# A minibinder against cotton receptor-like protein 12

The surface this binder covers on receptor-like protein 12 from Gossypium (cotton) consists of a row of short strands, their flanking loops and a short helix. It mixes hydrophobic side chains with charged and polar ones, and along one edge its backbone is available for hydrogen bonding.

The target sequence, which may be one domain of the protein: MNKLHGTIPSTFAKRCALKNLNLNSNHLEGSLTPSITNCKDLQVLDVGNNMINDSFPHWIETLSELQVLVLHSNKFHGPITAPTSSGSLPKLRIVDLSCNNFFGPLPTGYIKNF

The starting design, a 90-residue minibinder: MLEDLKSIQFLLIYPDGEIEAIYKDGDIWYRETFDKDGELISEYSSKEKIKNFPKDENYIGRYQDKNGNEVYKSYKEFKDELIKEILENQ

Folding the sequences together gives this model.
Amino acid sequence: MNKLHGTIPSTFAKRCALKNLNLNSNHLEGSLTPSITNCKDLQVLDVGNNMINDSFPHWIETLSELQVLVLHSNKFHGPITAPTSSGSLPKLRIVDLSCNNFFGPLPTGYIKNF
Amino acid sequence: MLEDLKSIQFLLIYPDGEIEAIYKDGDIWYRETFDKDGELISEYSSKEKIKNFPKDENYIGRYQDKNGNEVYKSYKEFKDELIKEILENQ
């Protein structure tokens, strides 16, 4: 895939069957869309190395099959928020939030709620 | 007013639940690791930016593969292989 530009689509289909959403190393900008949660089977969400400008996508906690979250090298900002319920992301194996503009306390208890 | 200025430069949560973080707080850089319960295991601090982030070109990290075995690879190699394994097991 060559470099993609613009924003991530604002809506994903309600019956999205994607298991892998890999948009790494493109020229995407704007925000992520919560409609990604329509892809209930999603295992990999990788949007690293783009120009996405958003707060932490708290809605990922509804993606119960998620194993890999990569937000690396974007313009994410604000605090990293823990999921609202313990054990909401039981299959999560990698979370890479590096090289963004996140601030605030380290989420040392975050893994228990992922 | 400069109260909580931790700038999180690197955060990786490993499959075994350990957390590795590199952040700047004020003028000091910190590299900290935490166990799966969130307890601090180790800490390093420096007035200079901490190089050799796990993702840096020559950094070789210690990871666990899907079977729990220790492996030594770059972060990119580890991540790409893990993703491939996840998607192939479907």

In the starting model, the binder's first strand runs along that edge, with binder Q9, L11 and I13 forming backbone hydrogen bonds to target C99, L97 and V95, respectively. Its second and third strands cover target L106, T108 and I111. Its helix crosses target D96, I94, V68 and V44, and the chain ends beside target K19 and Q43. All structures and binding outcomes here are computed, and none has been checked by experiment. Each variant is built on the best design so far and compared with it.

1. I8T greatly weakens the modelled interaction. Binder I8, in the first strand, rests against target F102 and L106, whereas the threonine variant cannot be placed on the target with confidence. Threonine keeps the branched shape but adds a hydroxyl, which probably suits this hydrophobic patch poorly.

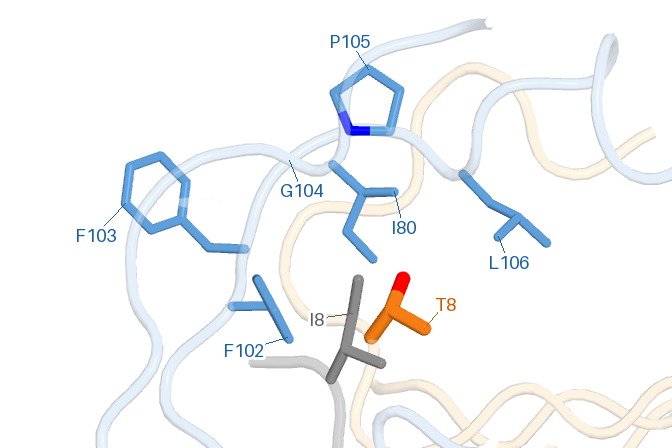
The binder's I8T mutation, with the old side chain gray, the new one orange and target residues, including F102 and L106, blue. Dashes in these pictures mark polar contacts in a single prediction; some don't hold up in repeat predictions, and the text doesn't count them.

2. D37Y with Y75N gives a much poorer predicted binder. Binder D37, in a loop, has a hydrogen bond involving backbone with target K112, while Y75 in the helix lies against target D96 and hydrogen bonds to it. The variant has no reliable bound arrangement. Losing the ring at 75 may remove useful packing, but the loop mutation could also be responsible.

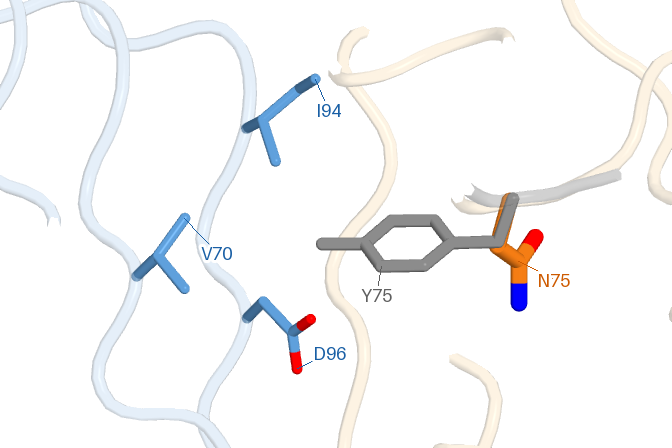
Y75N on the binder, shown with target V70, I94 and D96.

3. With Q9T and L82Q, predicted affinity decreases sharply. Binder Q9 pairs with target C99 through its backbone, and L82 in the helix sits on target R93 and I94. The model no longer settles on a convincing complex. Threonine can in principle make the same backbone bond, so a polar glutamine beside target I94 is the likelier problem, although the two mutations are not separated.

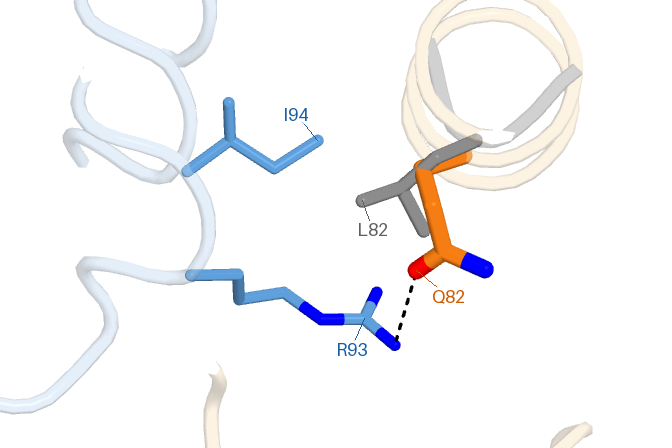
L82Q on the binder, shown with target R93 and I94.

4. A21N and F34N together are expected to reduce affinity. Binder A21 and F34, on the second and third strands, both touch target L106, and F34 also reaches target T108. With two asparagines the binder's placement becomes uncertain, plausibly because amides make a poor cover for a leucine.

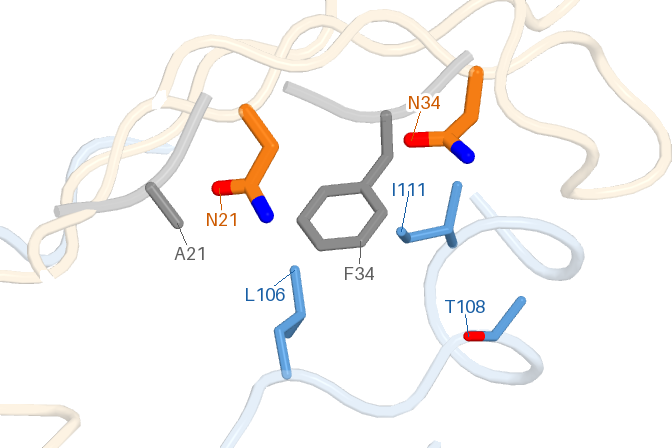
The binder mutations F34N and A21N, with target L106, T108 and I111.

5. For D65E, the predicted effect is negative. Binder D65, on the fifth strand, only grazes target R93, and the longer glutamate makes no lasting contact. Elsewhere, binder I86 gains contact with target V44. The charge is unchanged, and these small differences do not explain the result.

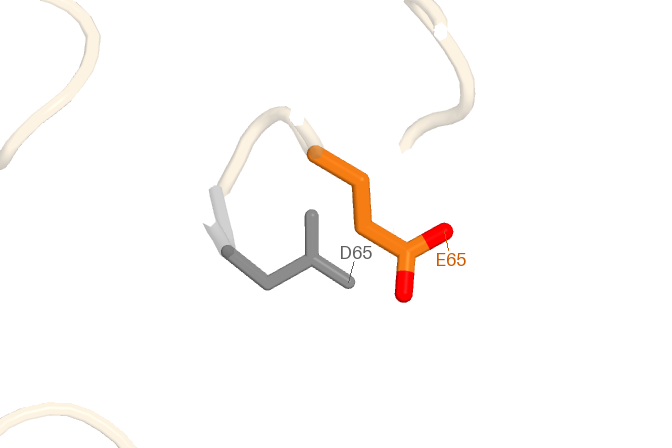
D65E on the binder, with no target residue near enough to be drawn.

6. Combining L11W with Y75R makes the modelled interaction weaker. Binder L11 pairs with the backbone of target L97 and fits against L97 and P107, while binder Y75 meets target D96. No dependable pose remains. Tryptophan may be too bulky for the site, or arginine may replace the ring poorly despite the nearby acid.

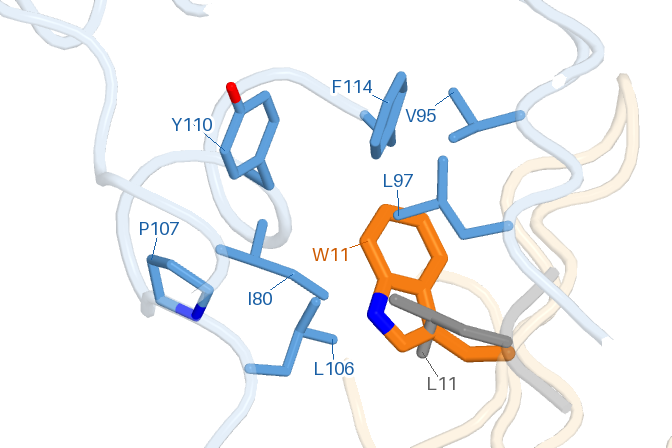
L11W on the binder, among target residues including V95, L97 and P107.

7. L11R with K79E is expected to reduce affinity greatly. Binder L11 has nonpolar neighbours in target L97 and P107, and K79 in the helix forms a salt bridge with target D46 while leaning on I94. The variant's position is too uncertain to assign contacts. A charge in a hydrophobic site and an acid facing another acid are both plausible causes. The starting design remains the best so far.

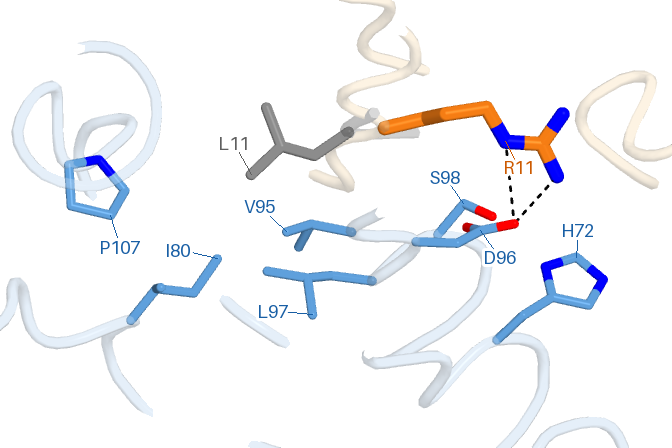
L11R on the binder, among target residues including V95, D96, L97 and P107.

8. With N52D and Q90N, predicted affinity increases. Binder position 52 is in a loop and has no persistent target contact in either form. At the binder's C-terminus, the shorter N90 does what Q90 did, lying against target K19 and hydrogen bonding to Q43. Binder Q9 gains packing with target S98, and binder F34 loses it with target L106. The contacts offer no clear explanation, and neither mutation can be credited alone. Both are carried forward.

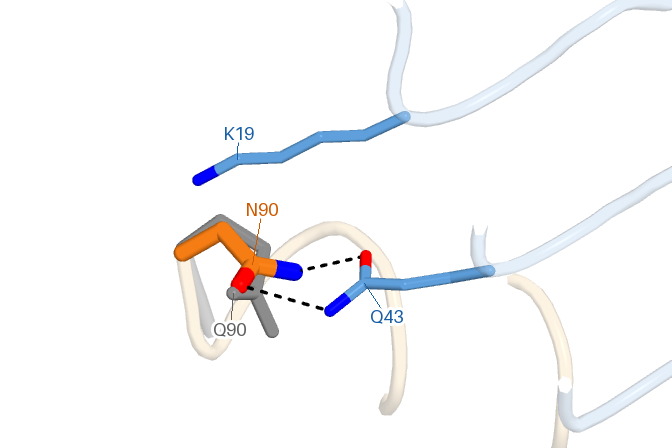
Q90N on the binder, shown with target K19 and Q43.

9. I13L with F78Q gives a poorer predicted binder. In the best design so far, the first strand is modelled two residues along from its starting register, with binder I13 paired to target R93 and binder Q9 to target L97 and S98. In the variant the binder shifts, and L13 and Q9 pair with target V95 and C99, the starting partners. In the helix, Q78 gives up the contact that F78 had with target I94. Either the altered pairing or the missing ring could account for the decline.

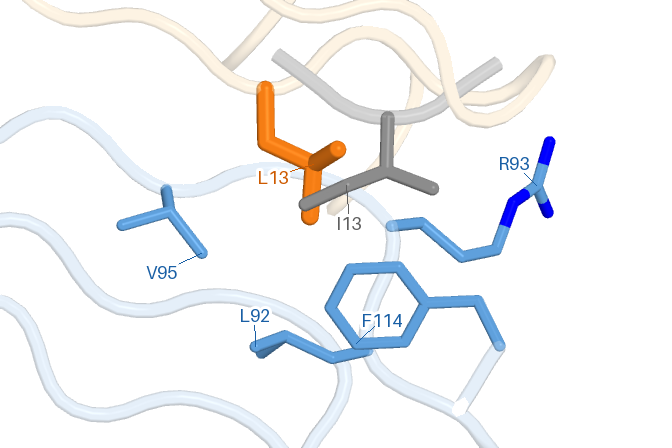
I13L with target L92, R93, V95 and F114, the old binder superimposed on the new pose.

10. The predicted effect of F10W with E32K is strongly negative. Binder F10 lies on target D96 and S98, but tryptophan only brushes the stretch from V95 to S98. The binder moves, losing the backbone bond from its Q9 to target L97 and the packing of its L11 and I13 on target V95 and L92. The larger ring may disturb the strand pairing. Binder position 32, on the third strand, has no stable target contact either way, but its charge reversal could act indirectly.

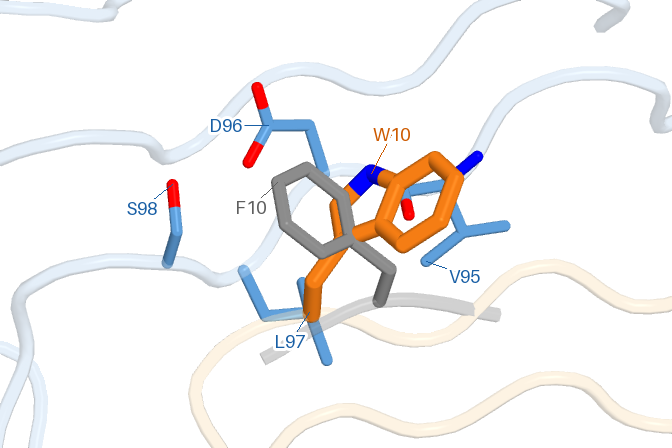
F10W on the binder, shown with target V95, D96, L97 and S98.

11. Q64G makes the modelled interaction much weaker. Binder Q64, on the fifth strand, has only a glancing contact with target R93, and glycine has no consistent one. Binder P15 also loses its packing on R93, although binder F34 and L82 gain contacts with target L106 and V68, respectively. These changes hardly explain so large an effect. Glycine is a poor strand former and may loosen the binder's sheet.

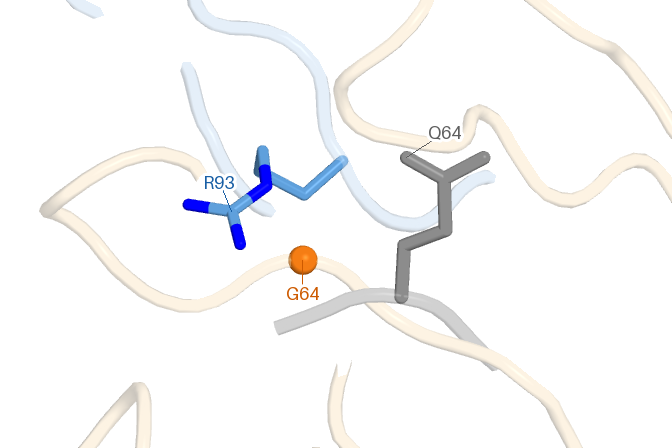
Q64G with target R93, the old binder superimposed on the new pose.

12. L5I with E32L lowers predicted affinity steeply. Neither binder L5, in the loop before the first strand, nor E32 holds a regular contact with the target, yet the variant has no trustworthy bound pose. Direct contacts do not explain this. Both variants that replace E32 fare badly, hinting at a role within the binder, but each carries a second mutation.

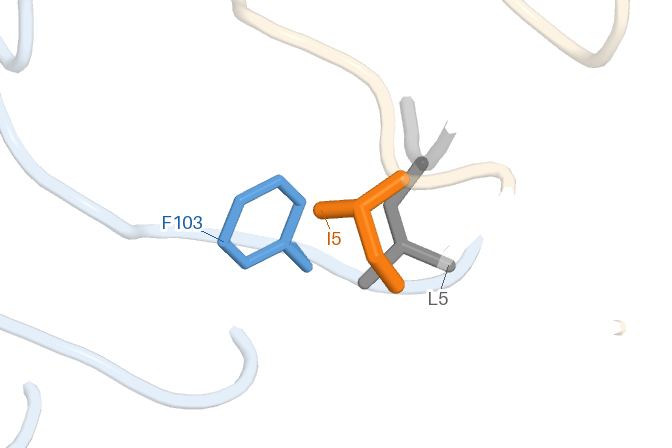
L5I with target F103, the variant superimposed on the earlier design's pose.

13. I8V with F78Y is expected to enhance affinity. Binder I8 touches target I80 and G104, whereas the smaller valine settles against P105 and L106, and binder K6 gains a backbone hydrogen bond with target G104. Binder Y78 keeps a ring on target I94. Valine has nearly the shape of threonine, which suggests that polarity was the trouble with I8T, although the backgrounds differ. The gain cannot be divided between the two mutations, and both are kept.

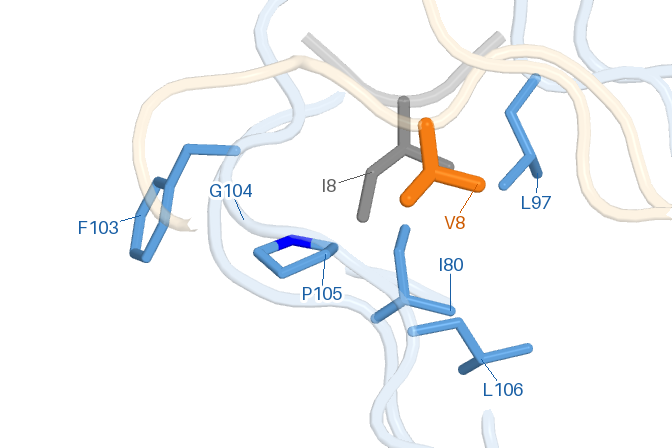
I8V on the binder, among target residues including I80, G104, P105 and L106.

14. Y75F yields a better predicted binder. Removing the hydroxyl ends the hydrogen bond to target D96, but the ring stays against that residue and now also meets target I94. Elsewhere, binder V8 loses contact with target P105, and binder N90 loses a hydrogen bond to target K19. Ring packing seems to be what matters at 75, perhaps because the hydroxyl's bond did not repay the cost of shedding water. This variant becomes the best design so far.

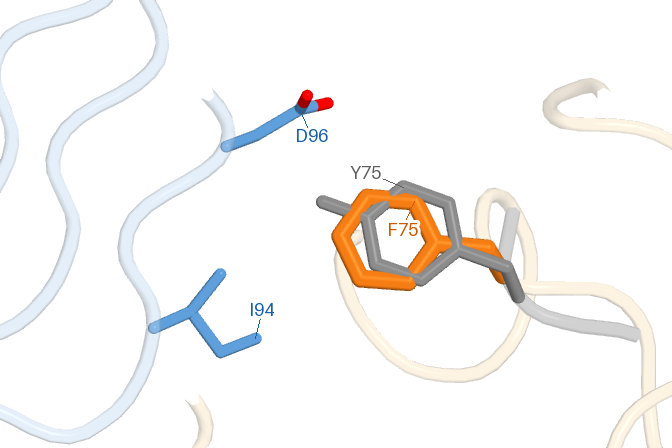
Y75F on the binder, shown with target I94 and D96.

15. F10R with L82V leaves predicted affinity about the same. Binder R10 only skims target V95 and D96, where F10 had rested on D96 and S98, and binder V82 retains target I94 but loses R93. As the binder shifts, its L11, P54 and K55 pick up target I111, S98 and C99, while its V8, I19 and Y23 let go of target L97, I111 and L106. The gains and losses may roughly cancel, and neither mutation is carried forward.

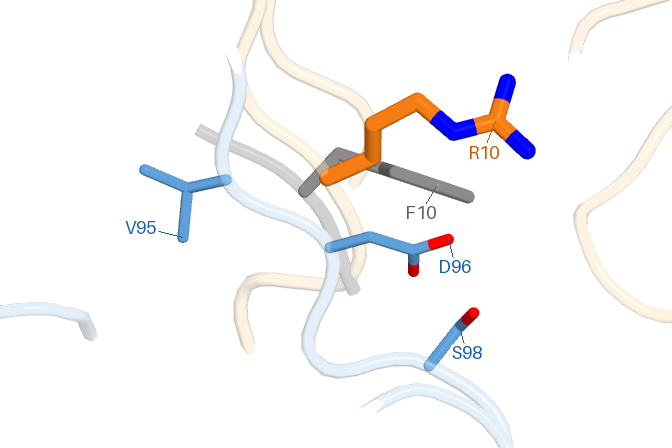
F10R on the binder, shown with target V95, D96 and S98.

16. With L5I alone, the modelled interaction gets weaker. Binder L5 has no sustained target contact, and isoleucine comes only marginally within reach of target G104 and P105, so the contacts explain little. Branching close to the backbone may constrain the loop beside binder K6. L5I may therefore have contributed to the decline in variant 12, and it is not kept.

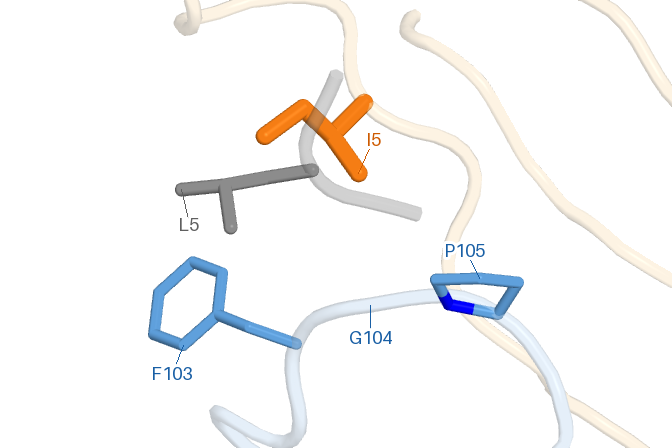
L5I on the binder, shown with target F103, G104 and P105.

The best design overall is variant 14, which carries I8V, N52D, Y75F, F78Y and Q90N. It is a far better predicted binder than the starting design, and its interface is modelled with confidence.

Its sequence: MLEDLKSVQFLLIYPDGEIEAIYKDGDIWYRETFDKDGELISEYSSKEKIKDFPKDENYIGRYQDKNGNEVYKSFKEYKDELIKEILENN

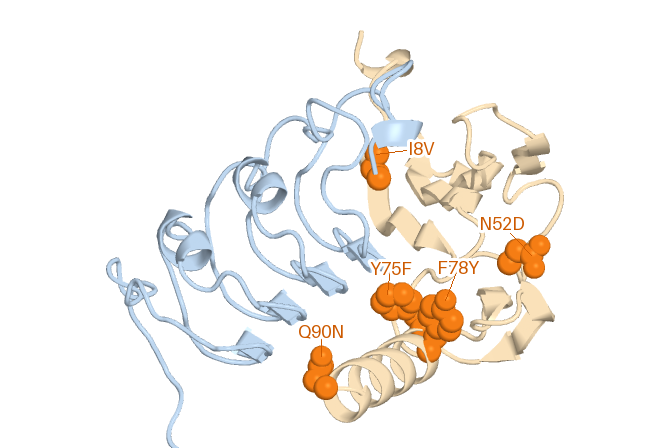
The whole final complex, with the target pale blue, the binder pale orange and the side chains that differ from the start as orange spheres.

Against this target, the predictions favor a strand paired with the exposed backbone edge and supported by nonpolar side chains. Binder Q9 bonds to target L97 and S98, binder L11 to target V95, binder I13 to target R93, and binder K6, just before the strand, to target G104. A compact hydrophobic residue such as valine suits binder position 8, with leucine retained at 11 and isoleucine at 13. Phenylalanine serves at 10, though arginine is tolerated there alongside L82V. On the neighbouring strands, binder A21 and Y23 cover target L106, and binder I19 and F34 cover target I111.

The predictions also favor a helix that surrounds target I94, with aromatic rings at binder positions 75 and 78, lysine at 79 and an aliphatic residue at 82. Phenylalanine in place of tyrosine at 75 is the only gain traced to a single mutation. Further along, binder I83, I86 and L87 extend the packing, and an amide at 90 reaches target Q43.

The predictions disfavor threonine at binder position 8 and, on the less certain evidence of paired mutations, polar amides at 21, 34, 75, 78 and 82, tryptophan at 10 or 11, arginine at 11 or 75, and an acid at 79. They also favor keeping binder L5, Q64, D65 and probably E32, where mutations reduce predicted affinity even though these residues make little or no contact with the target.